# Nanobody substitutions against a bacterial addiction module antidote protein

Target, addiction module antidote protein: MTEKIKISALPEFDASELLGSEEDIAAYLTTVLEENDPALLAAALGDIARARGMSQVAKDAGIAREALYKALRPGSEPRFETISRVCAALGVRLVAQPLHPAD

Starting nanobody, numbered sequentially along the chain: EVQVVESGGGLVQPGGSLRLSCAASGFTPSERIYGMAWYRQAPGNQHERVAIIRLSGSADYRDSVKGRFTISRDNAKNTGYLQMNSLKSEDTAVYYCATIVGYGPDVDDADAYWGQGTQVTVSS

In silico complex, binder last:
């Protein structure tokens, strides 16, 4: 029988390991963007920034730390410029793909 | 409902090889796998992580298995594998595949799923 466990309860596991490289971050953000929900993107960037260190991400993005917290909280609607700066600070770039590439 | 089934265990002599499989199924359309990790538990011990593979395909290993074990996954089939070479008696354990699944923006809210495990026994 399959057991369901919160990842916070897994032995020797830290959720930040899922985001250990720029490739991991890009793969994760791509899955989030497939939901087509801008609020999910802001929240996902918040998760990544907390895992990497909010103060360091804010510095690299050129945004005050408090403003970054506000911009990336769940339900926030940050400007695209803010999203773009945060992505660049995390070493990733957003690109467009057709919604239905193999119709 | 998400189901995880580990298989491929068995009895082998030291120096032998086994390939474990992790089949995951039962996902809703909104659920996705963020990563897979293999754990093992020997009698009297805590569960210990052996290997992890991420969405990008990057992997990390416990020091004691580096160079002997290789984790991989087939995203199209929601299947993971652990190739175990040069097996030692110390590798004897039940092996569990933790499949990390979610559908929201918060990775900390994802869940892990593992099955009944598959027994690996290395004895001379």
């Amino acid at each position: 029988m399959t057991e369901k466990i919160k990842i916070s309860a897994l032995p020797e596991f830290d959720a930040s390991e899922l985001l250990g490289s720029e490739e991991d971050i890009a793969a994760y953000l791509t899955t989030v963007l497939e939901e087509n929900d801008p609020a999910l993107l802001a929240a996902a960037l918040g998760d990544i920034a907390r895992a990497r260190g909010m103060s360091q991400v804010a510095k690299d993005a050129g945004i005050a730390r408090e403003a970054l917290y506000k911009a990336l909280r769940p339900g926030s609607e940050p400007r695209f410029e803010t999203i773009s700066r945060v992505c660049a600070a995390l070493g990733v770039r957003l690109v467009a793909q057709p919604l239905h590439p193999a119709d | 409902e998400v189901q995880v089934v580990e298989s491929g265990g068995g009895l082998v002599q030291p120096g032998g090889s086994l390939r474990l499989s992790c089949a995951a199924s039962g996902f809703t359309p909104s659920e996705r796998i963020y990563g897979m990790a293999w754990y093992r538990q020997a009698p009297g011990n805590q569960h210990e992580r052996v290997a992890i593979i991420r969405l990008s395909g990057s992997a990390d290993y416990r020091d004691s298995v580096k160079g002997r074990f290789t984790i991989s996954r087939d995203n199209a089939k929601n299947t993971g594998y652990l190739q175990m070479n040069s097996l030692k008696s110390e590798d004897t354990a039940v092996y569990y595949c933790a499949t990390i699944v979610g559908y929201g923006p918060d990775v900390d809210d994802a869940d892990a799923y593992w099955g009944q495990g598959t027994q690996v026994t290395v004895s001379s």

Every structure and effect described here comes from a computed prediction of the interface, not from measurement.

## V107W and A112D

The CDR3 substitutions V107W and A112D gave a far poorer predicted binder, so the starting design remained the baseline. Val107 had rested against target Ala15, Leu18 and Leu19, while Ala112 paired with the backbone of target Ile5 and touched Leu10. The variant could not be placed reliably. Either bulk or charge may have disrupted these nonpolar contacts.

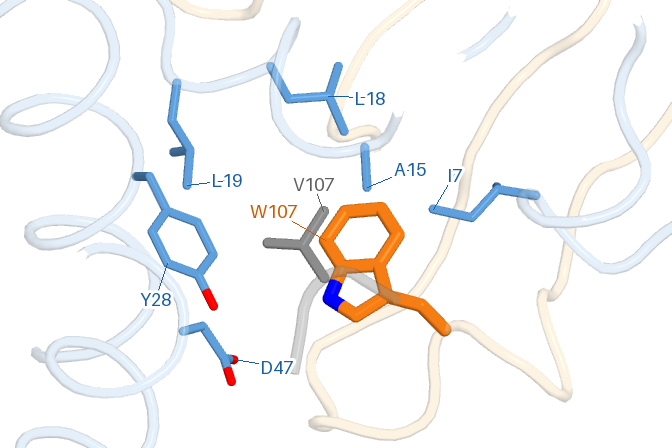
V107W overlaid on the earlier pose, with the old side chain gray, the new one orange, and target residues including Ala15, Leu18 and Leu19 blue. Throughout, dashed lines are the polar contacts of just the one model drawn; some don't hold up in repeat predictions, and the text doesn't count them.

## Y34F and S58R

With Y34F in CDR1 and S58R in CDR2, the variant ranked higher and became the baseline. Phe34 kept the tyrosine's contacts with target Leu18 and Tyr28. Ser58 had only grazed target Asp24, whereas Arg58 formed a salt bridge with it and a hydrogen bond to Ser21. Binder Gln3 lost its hydrogen bond to target Thr2. The new charge pair plausibly helped, although neither substitution was tested alone.

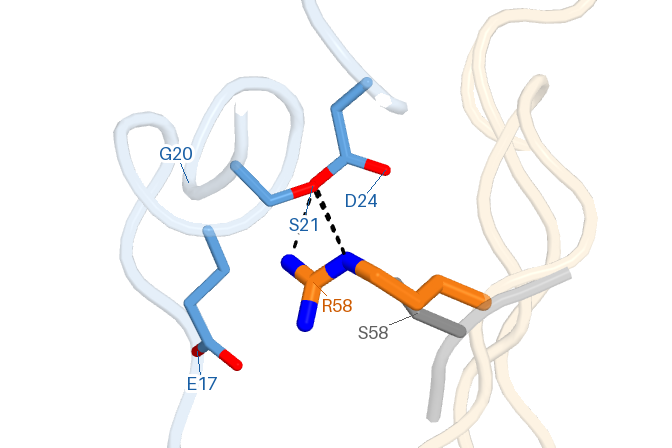
S58R beside target Ser21 and Asp24.

## R54H and Y113W

R54H in CDR2 and Y113W in CDR3 left the ranking about the same and were not kept. His54 still touched target Glu17 and Asp24 but lacked the arginine's salt bridges and its hydrogen bond to the Glu17 backbone. Binder Arg58 took over that bond, perhaps compensating. Trp113 lay against target Thr2 and Lys4, as the tyrosine had.

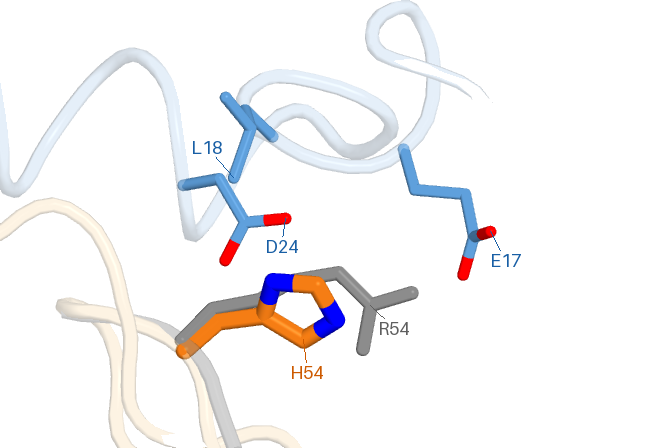
R54H near target Glu17, Leu18 and Asp24.

## S56W and Y113T

The variant carrying S56W and Y113T came out level with the baseline and was set aside. In CDR2, Trp56 retained the serine's hydrogen bond to target Asp24 and reached Leu18, Leu19, Ala27 and Tyr28. Thr113 let go of target Thr2 and Lys4, the pose shifted, and binder Val4 also left Thr2. Gains and losses may have cancelled.

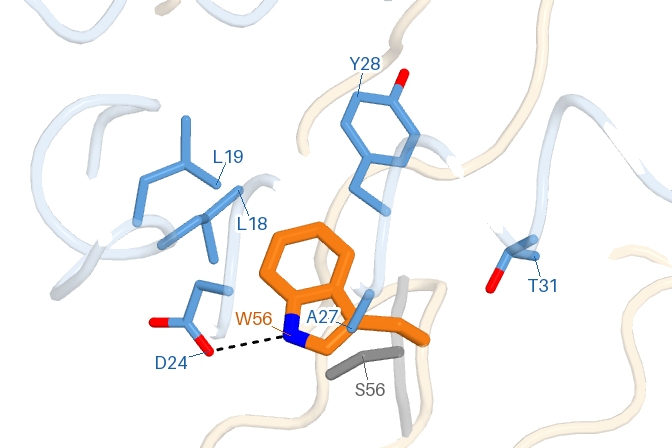
S56W among target Leu18, Asp24 and Tyr28, with the old binder overlaid on the new pose.

## D111N

D111N in CDR3 made no clear difference to the ranking and was not adopted. Asn111 stayed against target Lys4 without the aspartate's salt bridge, suggesting that this charge pair contributed little.

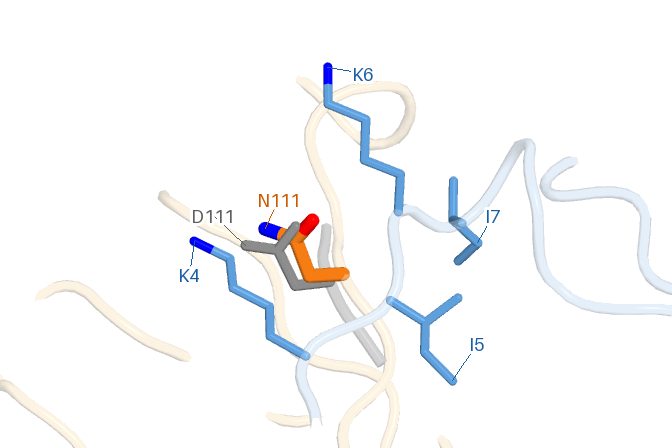
D111N beside target Lys4 and Lys6.

## P105Y and Y113K

The CDR3 pair P105Y and Y113K ranked alongside the baseline, which stayed in place. Pro105 had contacted target Tyr28, Ala44 and Asp47. Tyr105 instead reached Val32, Glu35 and Leu40 on the target and made a backbone hydrogen bond to Tyr28. Lys113 preserved the contacts with target Thr2 and Lys4, which apparently did not require an aromatic ring.

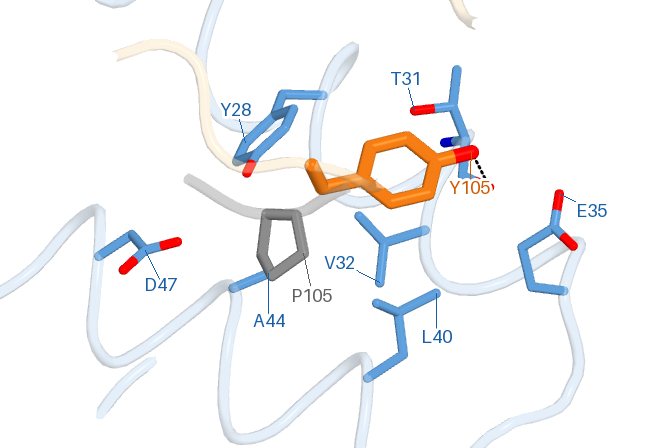
P105Y near target Tyr28, Val32, Glu35 and Leu40.

## R58N and P105D

R58N with P105D came out behind in the prediction and was discarded. The shorter, neutral Asn58 lost the salt bridge to target Asp24 and the hydrogen bond to Ser21. Asp105 made a backbone hydrogen bond to target Arg50 but brought its negative charge close to Asp47. Lost attraction, added repulsion or both could explain the decline.

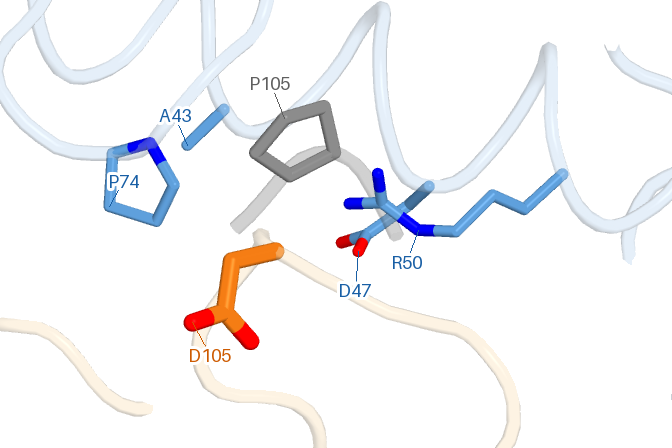
P105D near target Asp47 and Arg50, with the old binder overlaid on the new pose.

## P105G

P105G alone produced a better predicted binder and was carried forward. The proline's packing against target Tyr28, Ala44 and Asp47 gave way to backbone hydrogen bonds with Tyr28 and Asp47. Glycine has the amide hydrogen that proline lacks and much more conformational freedom, which probably let the CDR3 backbone meet these polar groups.

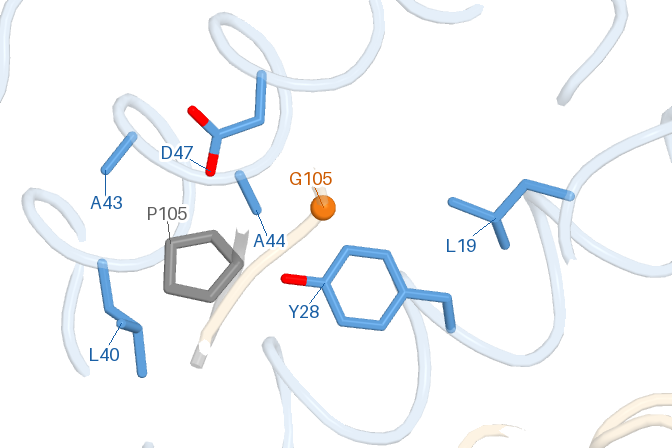
P105G beside target Tyr28, Ala44 and Asp47.

## R32T and L55K

R32T in CDR1 and L55K in CDR2 together ranked lower, and both were dropped. Thr32 gave up the salt bridge to target Glu35 without finding another lasting contact. Leu55 had covered target Ala27 and Tyr28, whereas Lys55 touched Thr31 instead. Binder Arg54 also lost its salt bridge to target Glu17. Lysine may suit this helical surface less than leucine, but its effect was not isolated.

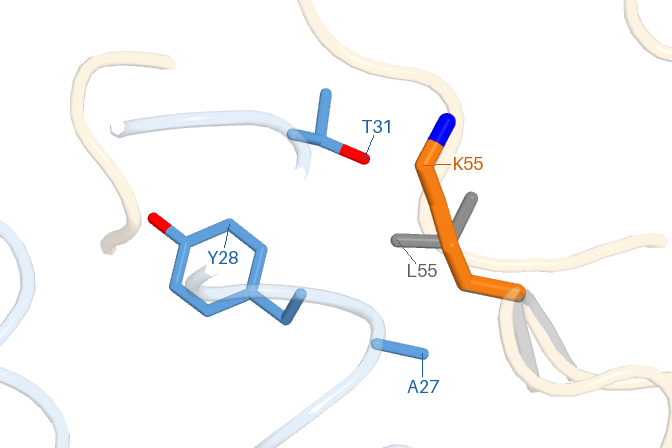
L55K near target Ala27, Tyr28 and Thr31.

## I100W and Y113Q

With I100W and Y113Q in CDR3, the variant came out far behind in the prediction and was rejected. Ile100 had sat against target Phe13 and Leu18, and Tyr113 against Thr2 and Lys4. No dependable arrangement emerged for the new complex. Since earlier variants had tolerated changes at binder position 113, crowding by Trp100 was the likelier cause.

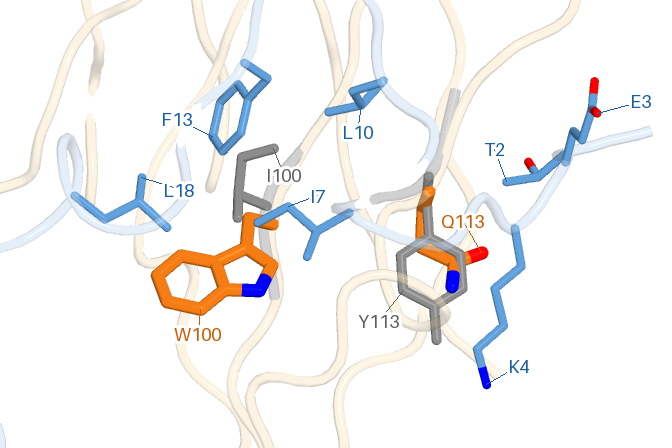
I100W and Y113Q overlaid on the earlier pose, with target Thr2, Lys4, Phe13 and Leu18.

## V107K

On its own, V107K ranked far lower and was not retained. The valine's contacts with target Ala15, Leu18 and Leu19 disappeared, and Lys107 found no stable partner. The pose shifted, breaking hydrogen bonds from binder Val4 and Tyr39 to target Thr2 and Pro11, respectively. Together with the Trp107 variant, this suggested that the patch favored a compact hydrophobic side chain.

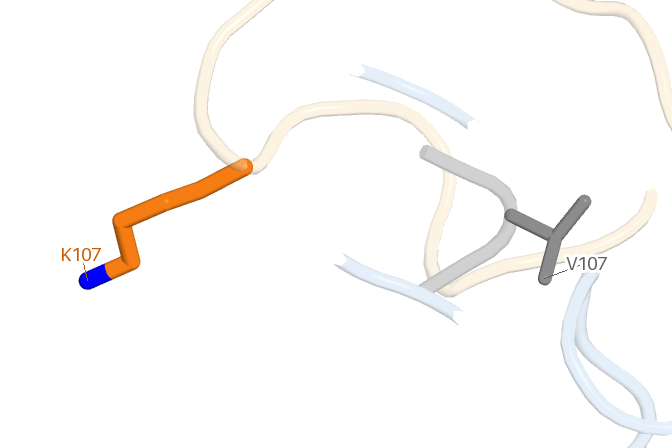
V107K with the old binder overlaid on the new pose and no target residue close enough to draw.

## I52V and G105L

I52V in CDR2 combined with G105L gave a poorer predicted binder, leaving the baseline unchanged. Ile52 had packed against target Phe13, which the shorter valine only brushed. Leu105 contacted target Leu19, Tyr28, Asp47 and Ile48 but lacked the glycine's backbone hydrogen bonds, and binder Val107 lost hold of target Leu18 and Leu19. The leucine may have displaced more useful contacts, though Val52 could also have contributed.

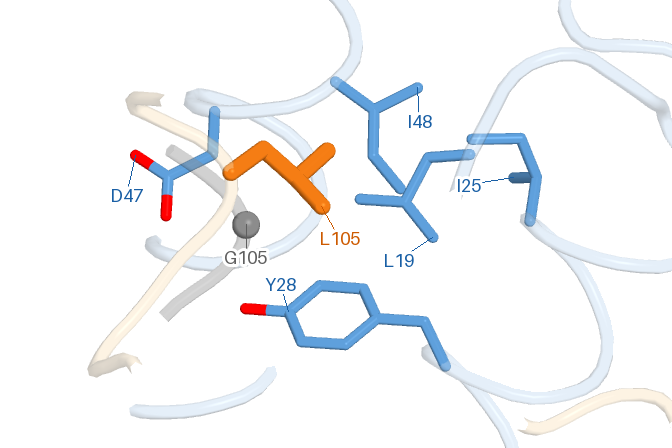
G105L among target Leu19, Tyr28, Asp47 and Ile48.

## D106L and D108P

The CDR3 substitutions D106L and D108P came out about even and were not carried forward. Asp106 had touched target Asp47, whereas Leu106 lay on Leu40, Ala43 and Ala44. Binder position 108 moved from the edge of target Ile7 and Ala15 to Asp47. Meanwhile, binder Phe34 and Val107 both lost contact with target Leu18, possibly offsetting the new nonpolar packing.

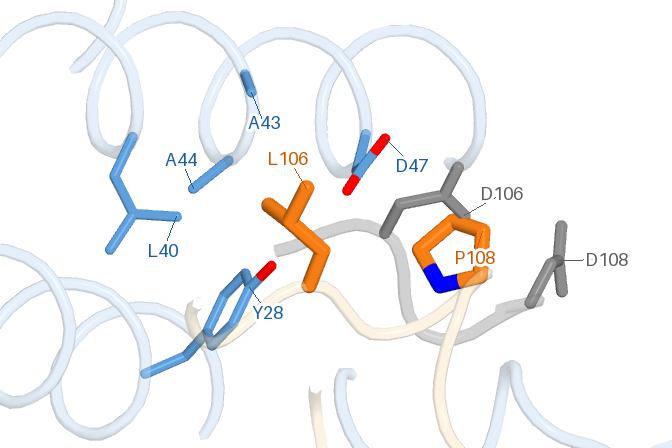
D106L and D108P near target Leu40, Ala44 and Asp47, with the old binder overlaid on the new pose.

## R32I and Y103S

R32I in CDR1 and Y103S in CDR3 came out ahead in the prediction, and both joined the baseline. Ile32 traded the salt bridge with target Glu35 for packing against Thr31, and binder Arg54 gained contact with target Leu18. Neither Tyr103 nor Ser103 consistently touched the target. Isoleucine may have fitted the helix surface better, but an indirect effect of Ser103 on the loop remained possible.

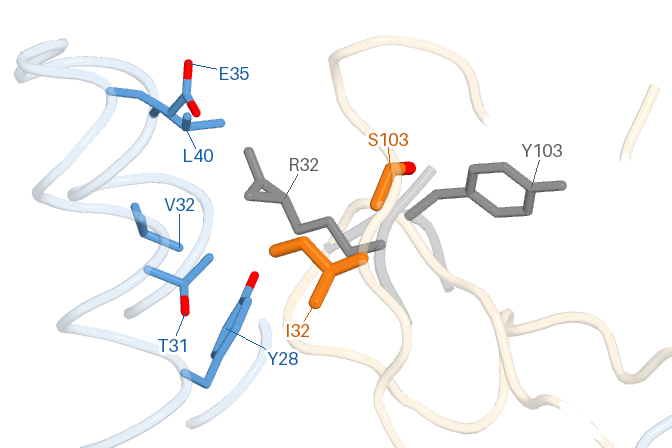
R32I and Y103S with target Tyr28, Thr31 and Glu35.

## V101A and D106N

V101A and D106N in CDR3 ranked about equally with the baseline and were left out. Binder position 101 had no persistent target contact with either side chain. Asn106 formed a backbone hydrogen bond to target Asp47, which the aspartate had only skimmed, while binder Arg49 stopped packing against target Glu12. Removing a negative charge near Asp47 brought no evident benefit in this pairing.

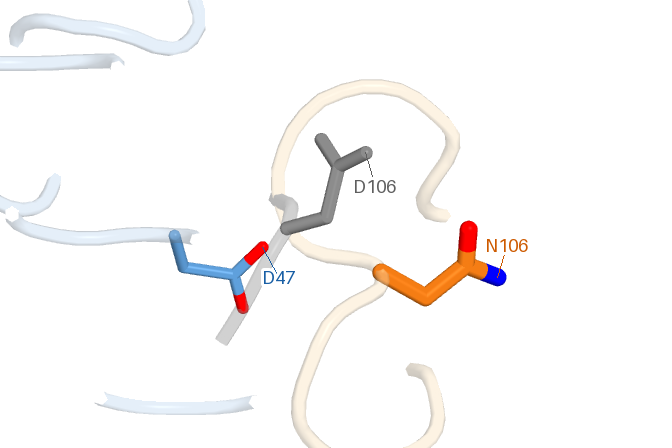
D106N beside target Asp47, with the old binder overlaid on the new pose.

## S30G and E31F

The CDR1 substitutions S30G and E31F left the ranking essentially unchanged and were not kept. Neither position engaged the target steadily before or after, so the added aromatic ring apparently had nothing to pack against.

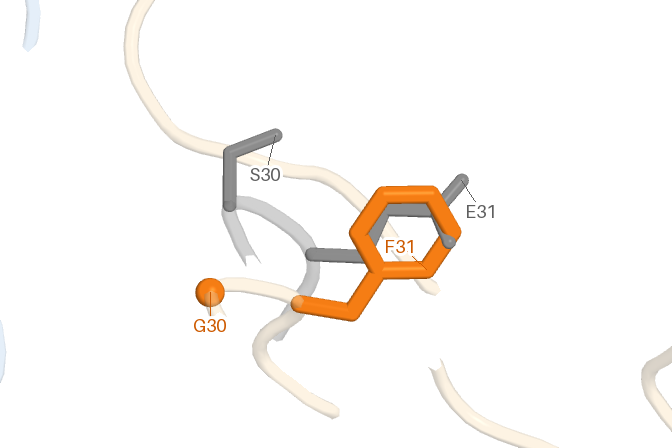
S30G and E31F, with no target residue close enough to draw.

## The final design and what the predictions favored

The best design carried R32I, Y34F, S58R, Y103S and P105G. It ranked far higher than the start, and its interface was predicted with moderate confidence.

Final sequence: EVQVVESGGGLVQPGGSLRLSCAASGFTPSEIIFGMAWYRQAPGNQHERVAIIRLSGRADYRDSVKGRFTISRDNAKNTGYLQMNSLKSEDTAVYYCATIVGSGGDVDDADAYWGQGTQVTVSS

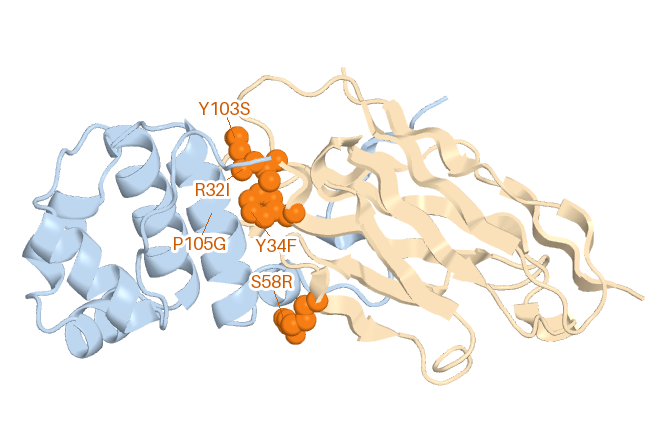
The final complex, with the target pale blue, the binder pale orange and the side chains that differ from the start as orange spheres.

The predictions favored a hydrophobic center, with binder Phe34, Ile52, Leu55, Ile100 and Val107 covering target Ile7, Phe13, Leu18, Leu19, Ala27 and Tyr28. Binder Ile32 extended this surface to target Thr31. The target's N-terminal segment was held by backbone hydrogen bonds from binder Val4, Ala112 and Trp114, while binder Tyr39 lay against target Leu10 and Pro11.

Beside that center, the acidic target residues Glu12, Glu17 and Asp24 were met by binder Arg49, Arg54, Arg58 and Arg62. The comparisons were consistent with a preference for arginine at binder position 58, although salt bridges at 32, 54 and 111 appeared dispensable. At 105, glycine was favored, its backbone bonding to target Tyr28 and Asp47. Binder position 113 accepted varied side chains.

The predictions argued most directly against lysine at binder position 107. Paired substitutions, where the cause was less certain, also cautioned against tryptophan at 100 or 107, aspartate at 105 or 112, lysine at 55, leucine at 105 and shorter side chains at 52 or 58. Larger residues that added contacts while existing ones were lost brought no predicted gain.